The target was a DUF982 domain-containing protein from Rhizobium.

Target sequence: MRIYAVRCDCFVSFTEEASDMDTRWRNVVLIACKRTASMQAIATTQQALHCLLTHWPIAEGAAYMRALQICEGVEAKRALADEAEAAFRDACDEAHITYDVVMPSGVVGA

Starting minibinder sequence: QRLIRRIEFFLRQSKKMYAKVYRKYSEYVIKNAKEITEEELEKILEDLGKELEEVAKKYKDPNLEKLEDNYNIFKRILKELVKEKKSQ

Here is the predicted structure of the unmutated complex.
Amino acid sequence: MRIYAVRCDCFVSFTEEASDMDTRWRNVVLIACKRTASMQAIATTQQALHCLLTHWPIAEGAAYMRALQICEGVEAKRALADEAEAAFRDACDEAHITYDVVMPSGVVGA
Amino acid sequence: QRLIRRIEFFLRQSKKMYAKVYRKYSEYVIKNAKEITEEELEKILEDLGKELEEVAKKYKDPNLEKLEDNYNIFKRILKELVKEKKSQ
């Protein structure tokens, strides 16, 4: 198995419309950003991965590494968006990030 | 800087035979981050992937999916580091 050749990232974007990274999570995770004193809404695996890679308050941790791996697994189609949401919330707990879990507008409990 | 600390953490979690390769490439990218074009960075990351594959074959590592995932995570970290350095 060739590492480079298995995941073609060429700008031919025909498979990008089916990307699981953009699949909406069941819930929106609202996190507090201490640096900007603002809230950030995380609703997709791509958004979570970006957040984990930029300005995350800790650089270490088992839950942090697991969240990165699961988010990457969603792109590789080996993990589900629900798993990424759960792993992201675990990483928030590890980093002592305050967050709320909210349902999208018009969705009731299901 | 948090991205450099993330690189260090990643290296500590990596198997020793891969960590040497990751360190070599990350040190080069960190040193040259302001000058590296996107095209040059992609070539550097391709070379990293090829070298990791060579190491995996040498040691007959059975966990190629984990290696691929970790390589992709590391690429994302290095790309963010270059983006951050260019904005400074």

All structures and binding outcomes described here were computed, not measured.

The first round changed the binder's phenylalanine 9 to asparagine. Phe9, in helix 1, had rested against the target's Glu60, Gly61 and Met65. Predicted affinity decreased, and the variant could not be placed reliably. A small polar amide probably could not cover the surface that the ring had.

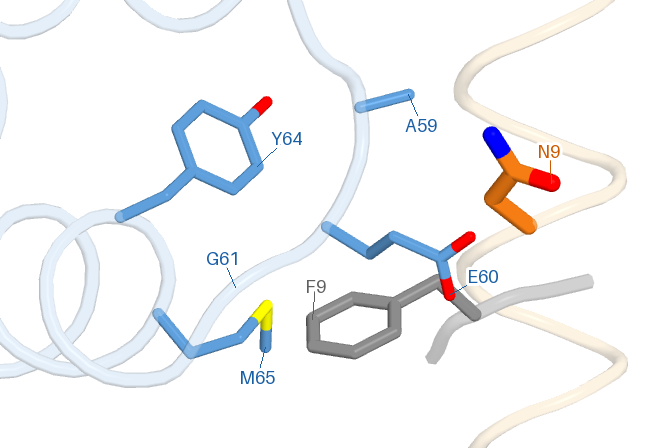
Phenylalanine 9 to asparagine near the target's Glu60, Gly61 and Met65, with the old side chain gray, the new one orange and target residues blue. Throughout, dashed lines are the polar contacts of just the one model drawn; only those that persist from model to model count as bonds in the text.

Round 2 mutated isoleucine 73 to methionine in helix 4, where Ile73 had sat against the target's Leu68, Gln69 and Glu72. The modelled interface deteriorated, leaving no dependable pose. Both residues are hydrophobic, so the compact, branched shape of isoleucine may have mattered.

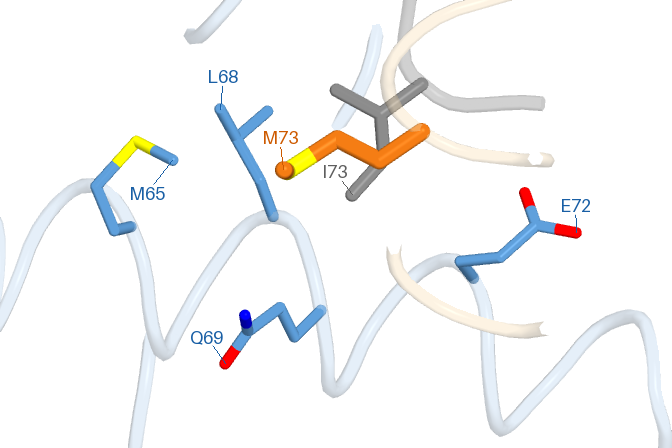
Isoleucine 73 to methionine, with the target's Leu68, Gln69 and Glu72.

One turn along, round 3 changed arginine 76 to leucine. Arg76 had lain across the target's Leu49 and Leu53 and formed a salt bridge with its Glu72. The result was a predicted loss, again with uncertain placement. Leucine could offer hydrophobic surface, but presumably missed arginine's reach and charge.

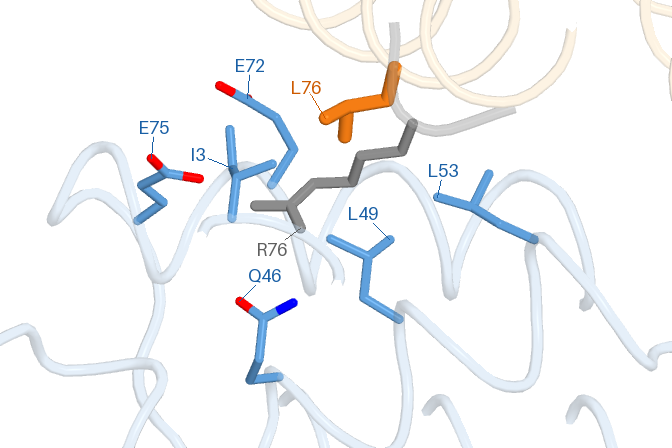
Arginine 76 to leucine, with the target's Leu49, Leu53 and Glu72.

Round 4 tried glutamate 46 to methionine, at a helix 3 position with no consistent target contact. Predicted affinity was essentially unchanged. Met46 and the binder's Tyr71 now met the target's Tyr4, and the binder's Glu53 met its Ile3, but these contacts apparently added little. The starting design remained the parent sequence.

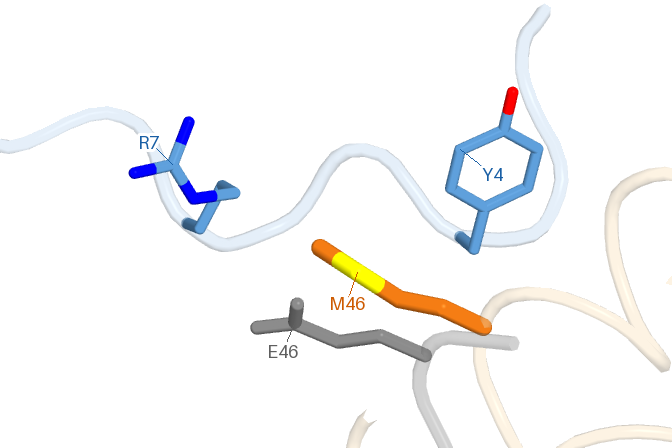
Glutamate 46 to methionine, with the target's Tyr4 and Arg7.

Round 5 combined glutamine 13 to serine, leucine 52 to phenylalanine and tyrosine 71 to aspartate. Only Gln13 had a steady partner, the target's Met65. This variant was predicted to bind more weakly and had no well-defined pose. Shortening residue 13 could have cost a contact, or the other mutations could have disturbed the binder's own packing; their effects were not separable.

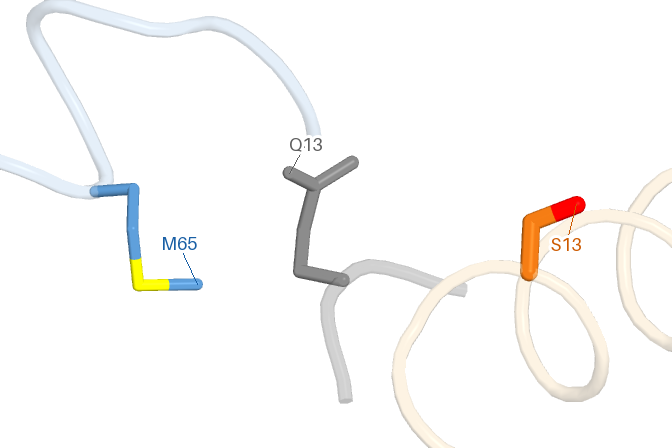
Glutamine 13 to serine beside the target's Met65, with the variant laid onto the earlier pose.

In round 6 the mutations were phenylalanine 10 to proline, glutamate 53 to aspartate and asparagine 70 to lysine. Phe10 had grazed the target's Met65, Glu53 had no regular partner, and Asn70 had hydrogen-bonded to the target's Gln69. A predicted loss followed, without a trustworthy pose. Proline tends to break helices and was a plausible cause, though losing the asparagine could also have contributed.

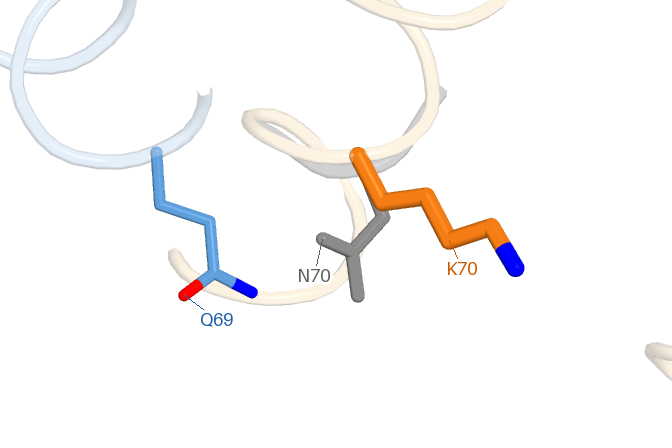
Asparagine 70 to lysine beside the target's Gln69, with the variant laid onto the earlier pose.

Round 7 changed glutamate 80 to valine in helix 4, where the glutamate had only brushed the target's Thr54. Predicted affinity increased greatly, and this variant became the parent sequence. Val80 made just a glancing contact with the target's Leu53, too little to explain so large an effect. One possibility was that a small nonpolar group suited the edge of this leucine patch better than a carboxylate, which is costly to shield from water.

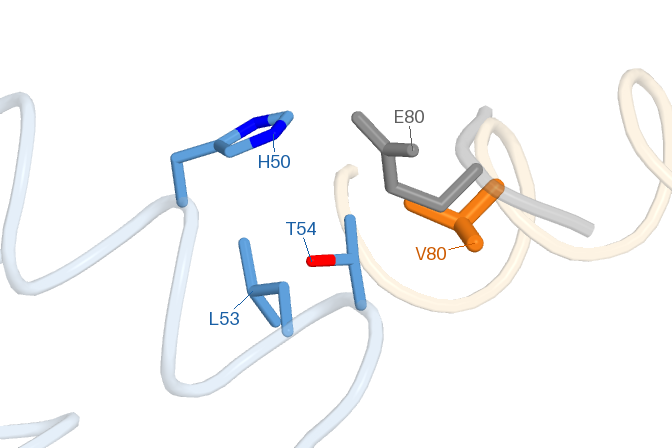
Glutamate 80 to valine, with the target's His50, Leu53 and Thr54.

Round 8 mutated glutamine 13 to isoleucine. In the new parent sequence, Gln13 had no persistent contact with the target. The modelled interface deteriorated sharply. Ile13 did reach the target's Met65, while the binder's Arg2 came near the like-charged Arg35 of the target. That repulsion may have contributed, but the contacts did not clearly account for the size of the loss.

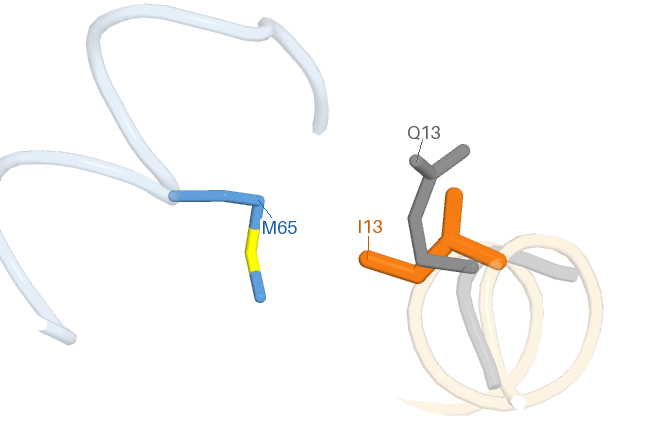
Glutamine 13 to isoleucine, with the target's Met65.

Round 9 brought together arginine 6 to isoleucine, aspartate 69 to serine and asparagine 72 to lysine. From helix 1, Arg6 had hydrogen-bonded to the target's backbone at Leu53, Trp56 and Ile58 and to its Tyr64, while leaning on Ala59 and Tyr64. In helix 4, Asp69 and Asn72 had both touched the target's Glu72, and Asp69 had formed a salt bridge with its Arg78.

Predicted affinity fell. Ile6 kept the packing without the hydrogen bonds, Ser69 gave up the salt bridge for a hydrogen bond to the target's Glu72, and Lys72 lay close to the target's positive Arg78. The binder's Arg76 also lost its salt bridge. Disrupted charge pairing was a likely explanation, although this round alone could not assign the cause.

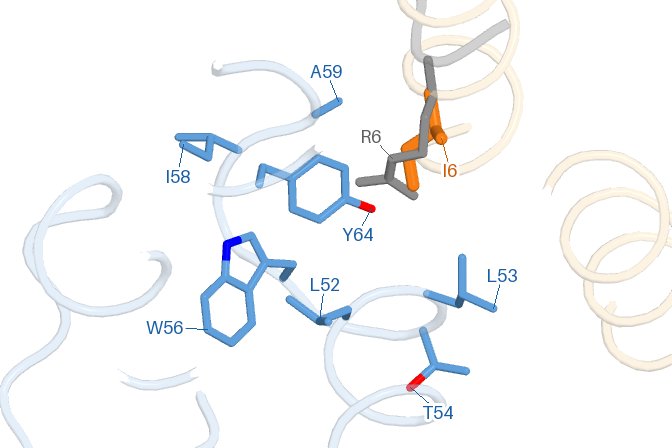
Arginine 6 to isoleucine, with the target's Leu53, Trp56, Ile58, Ala59 and Tyr64.

Round 10 changed arginine 2 to tyrosine near the start of helix 1. Arg2 had hydrogen-bonded to the backbone of the target's Trp56 and touched its Pro57 and Ala59. There was no appreciable predicted change, and the parent sequence stayed. The pose shifted, with Tyr2 lying along the target's Pro57, Ile58 and Ala59 and bonding to the Pro57 backbone. One set of loop contacts seemed to have been traded for another of similar worth.

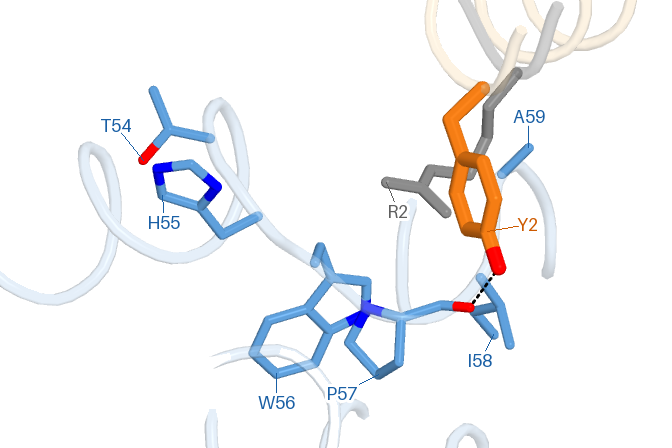
Arginine 2 to tyrosine, with the target's loop from His55 to Ala59.

Round 11 tested arginine 6 to isoleucine alone, at the residue that had bonded to the target's backbone and Tyr64. Predicted affinity held about level, and the mutation was not kept. Ile6 still packed against the target's Ala59 and Tyr64, and the binder's Arg2 picked up a backbone hydrogen bond to the target's Leu53, perhaps compensating. This suggested that the loss in round 9 had involved the mutations at 69 or 72, alone or in combination.

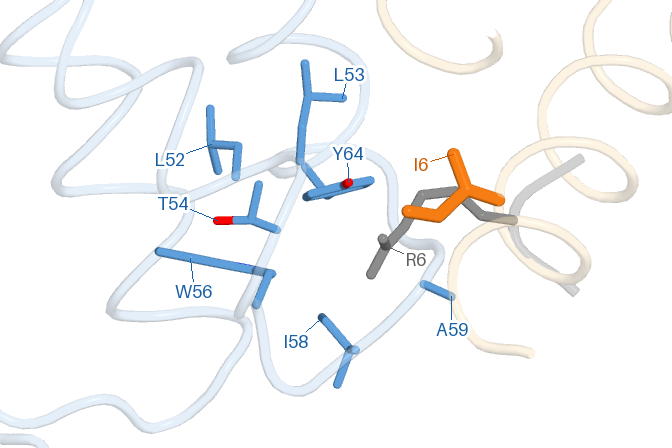
Arginine 6 to isoleucine, with the target's Leu53, Trp56, Ala59 and Tyr64.

Round 12 changed arginine 12 to leucine in helix 1, where the arginine had paired with the target's Glu60. The variant was predicted to bind more weakly. Leu12 found no lasting partner, so the salt bridge had probably been removed with nothing gained in return.

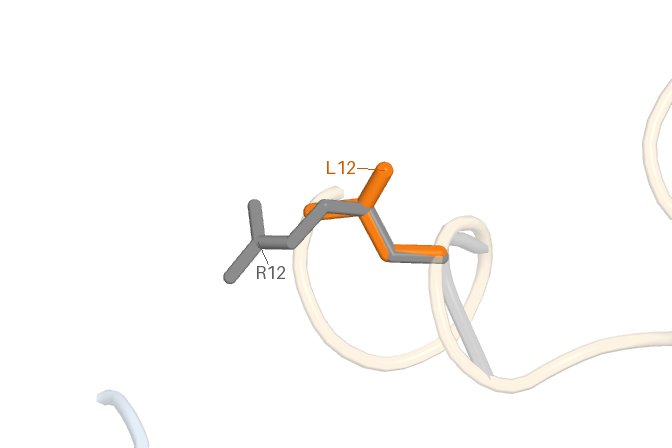
Arginine 12 to leucine, with the old binder laid onto the new pose and no target residue close enough to be drawn.

Round 13 mutated phenylalanine 9 to leucine, revisiting the ring that covered the target's Glu60, Gly61 and Met65. The predicted loss was large, and no reliable pose emerged. Taken with the asparagine result, this implied that hydrophobicity alone was insufficient. A broad, flat ring probably fitted the surface left open by the target's glycine.

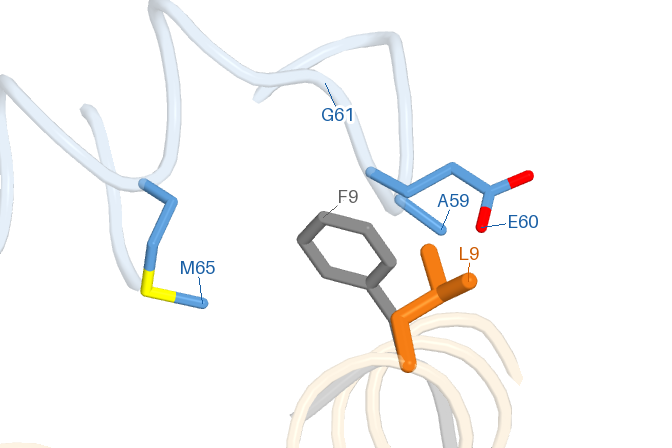
Phenylalanine 9 to leucine near the target's Glu60, Gly61 and Met65, with the variant laid onto the earlier pose.

Round 14 tried arginine 2 to methionine, replacing the side chain that had contacted the target's Trp56, Pro57 and Ala59. The modelled interface improved, and the mutation entered the parent sequence. Met2 lay against the target's Ile58 and Ala59 with no hydrogen bond. Since tyrosine had been neutral, removing the charge was probably not the whole explanation; a slim, flexible nonpolar chain may have fitted this loop more easily than a ring.

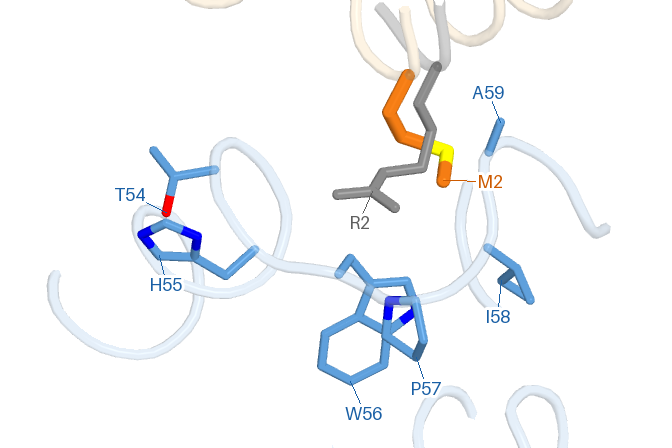
Arginine 2 to methionine, with the target's Trp56, Pro57, Ile58 and Ala59.

Round 15 combined arginine 6 to tryptophan, phenylalanine 9 to tyrosine and asparagine 72 to tyrosine. Arg6 had held the target's Leu53 and Trp56 backbone along with Ala59 and Tyr64, Phe9 had covered the Gly61 patch, and Asn72 had hydrogen-bonded to the target's Glu72. Predicted affinity dropped steeply. The binder adopted a different pose, with Trp6 against the target's Leu49, Cys71, Glu72 and Glu75, Tyr9 on its Glu75, and Tyr72 just reaching its Leu53. The added bulk may have been incompatible with the original fit, but no single mutation could be blamed.

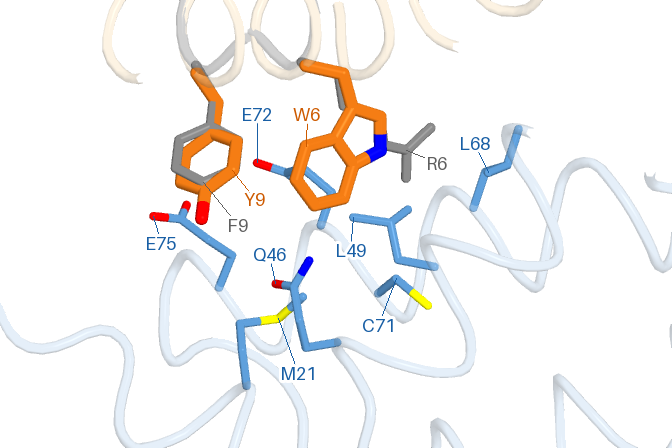
Arginine 6 to tryptophan and phenylalanine 9 to tyrosine near the target's Leu49, Cys71, Glu72 and Glu75, with the old binder laid onto the new pose.

Round 16 changed leucine 11 to isoleucine, lysine 66 to leucine and isoleucine 77 to leucine. Leu11 had no steady target contact, while in helix 4 Lys66 had skimmed the target's Gln69 and Ile77 its Leu53. The result was a predicted gain, and all three were kept. Leu77 now packed properly against the target's Leu53, whereas contacts at 11 and 66 were unchanged. The binder's Arg6 gained packing on the target's Trp56 but lost its hydrogen bond to Tyr64, and the binder's Asp69 sat near the like-charged Glu72 of the target. Better coverage of Leu53 was a plausible reason for the gain, though no variant isolated it.

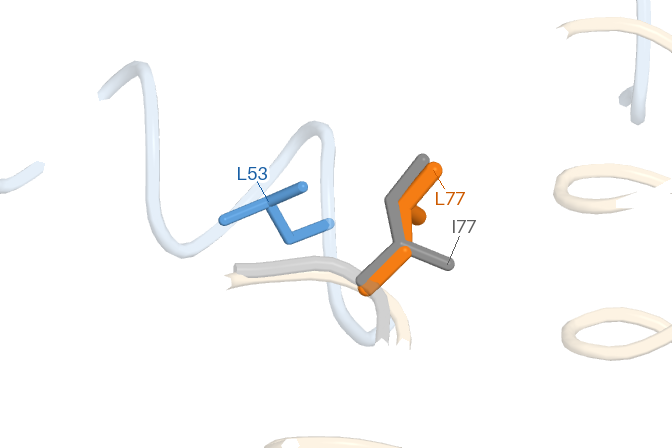
Isoleucine 77 to leucine, with the target's Leu53.

This variant was the best overall, carrying Met2, Ile11, Leu66, Leu77 and Val80. It was predicted to bind much more tightly than the starting design, with a confidently modelled interface.

Final sequence: QMLIRRIEFFIRQSKKMYAKVYRKYSEYVIKNAKEITEEELEKILEDLGKELEEVAKKYKDPNLELLEDNYNIFKRLLKVLVKEKKSQ

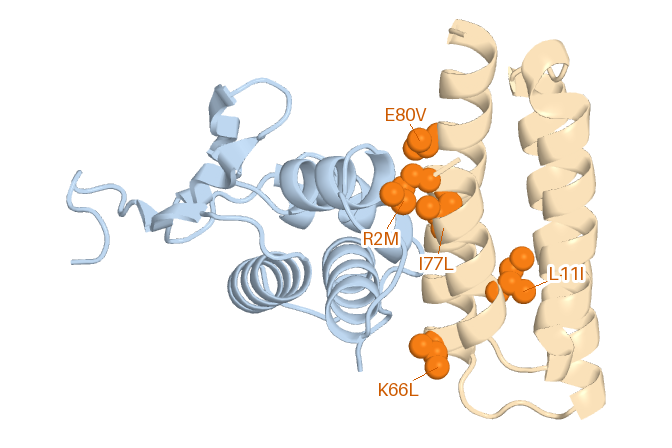
The final complex, with the target pale blue, the binder pale orange and side chains differing from the start shown as orange spheres.

The predictions favored a binder that engaged this target through helices 1 and 4. On helix 1, they favored phenylalanine at 9 over the target's Gly61 and Met65, arginine at 12 for its Glu60, and methionine at 2 beside its Ala59. Position 6 accepted arginine or isoleucine against the target's Ala59 and Tyr64.

On helix 4, they favored branched Ile73 against the target's Leu68, and long, positive Arg76 spanning its Leu49, Leu53 and Glu72. Nonpolar residues suited the area around the target's Leu53 and Thr54, most clearly Val80 and possibly Leu77. The best model also kept the binder's Glu65 and Asp69 paired with the target's Arg78, and Asn70 and Asn72 bonded to the target's Gln69 and Glu72, though none of these was tested alone.

The predictions argued against shrinking the ring at 9, replacing Arg12 or Arg76 with leucine, or putting isoleucine at 13 or methionine at 73. On the less certain evidence of combined mutations, they also disfavored proline within helix 1, positive charge near the target's Arg78, and several enlarged aromatic side chains at once.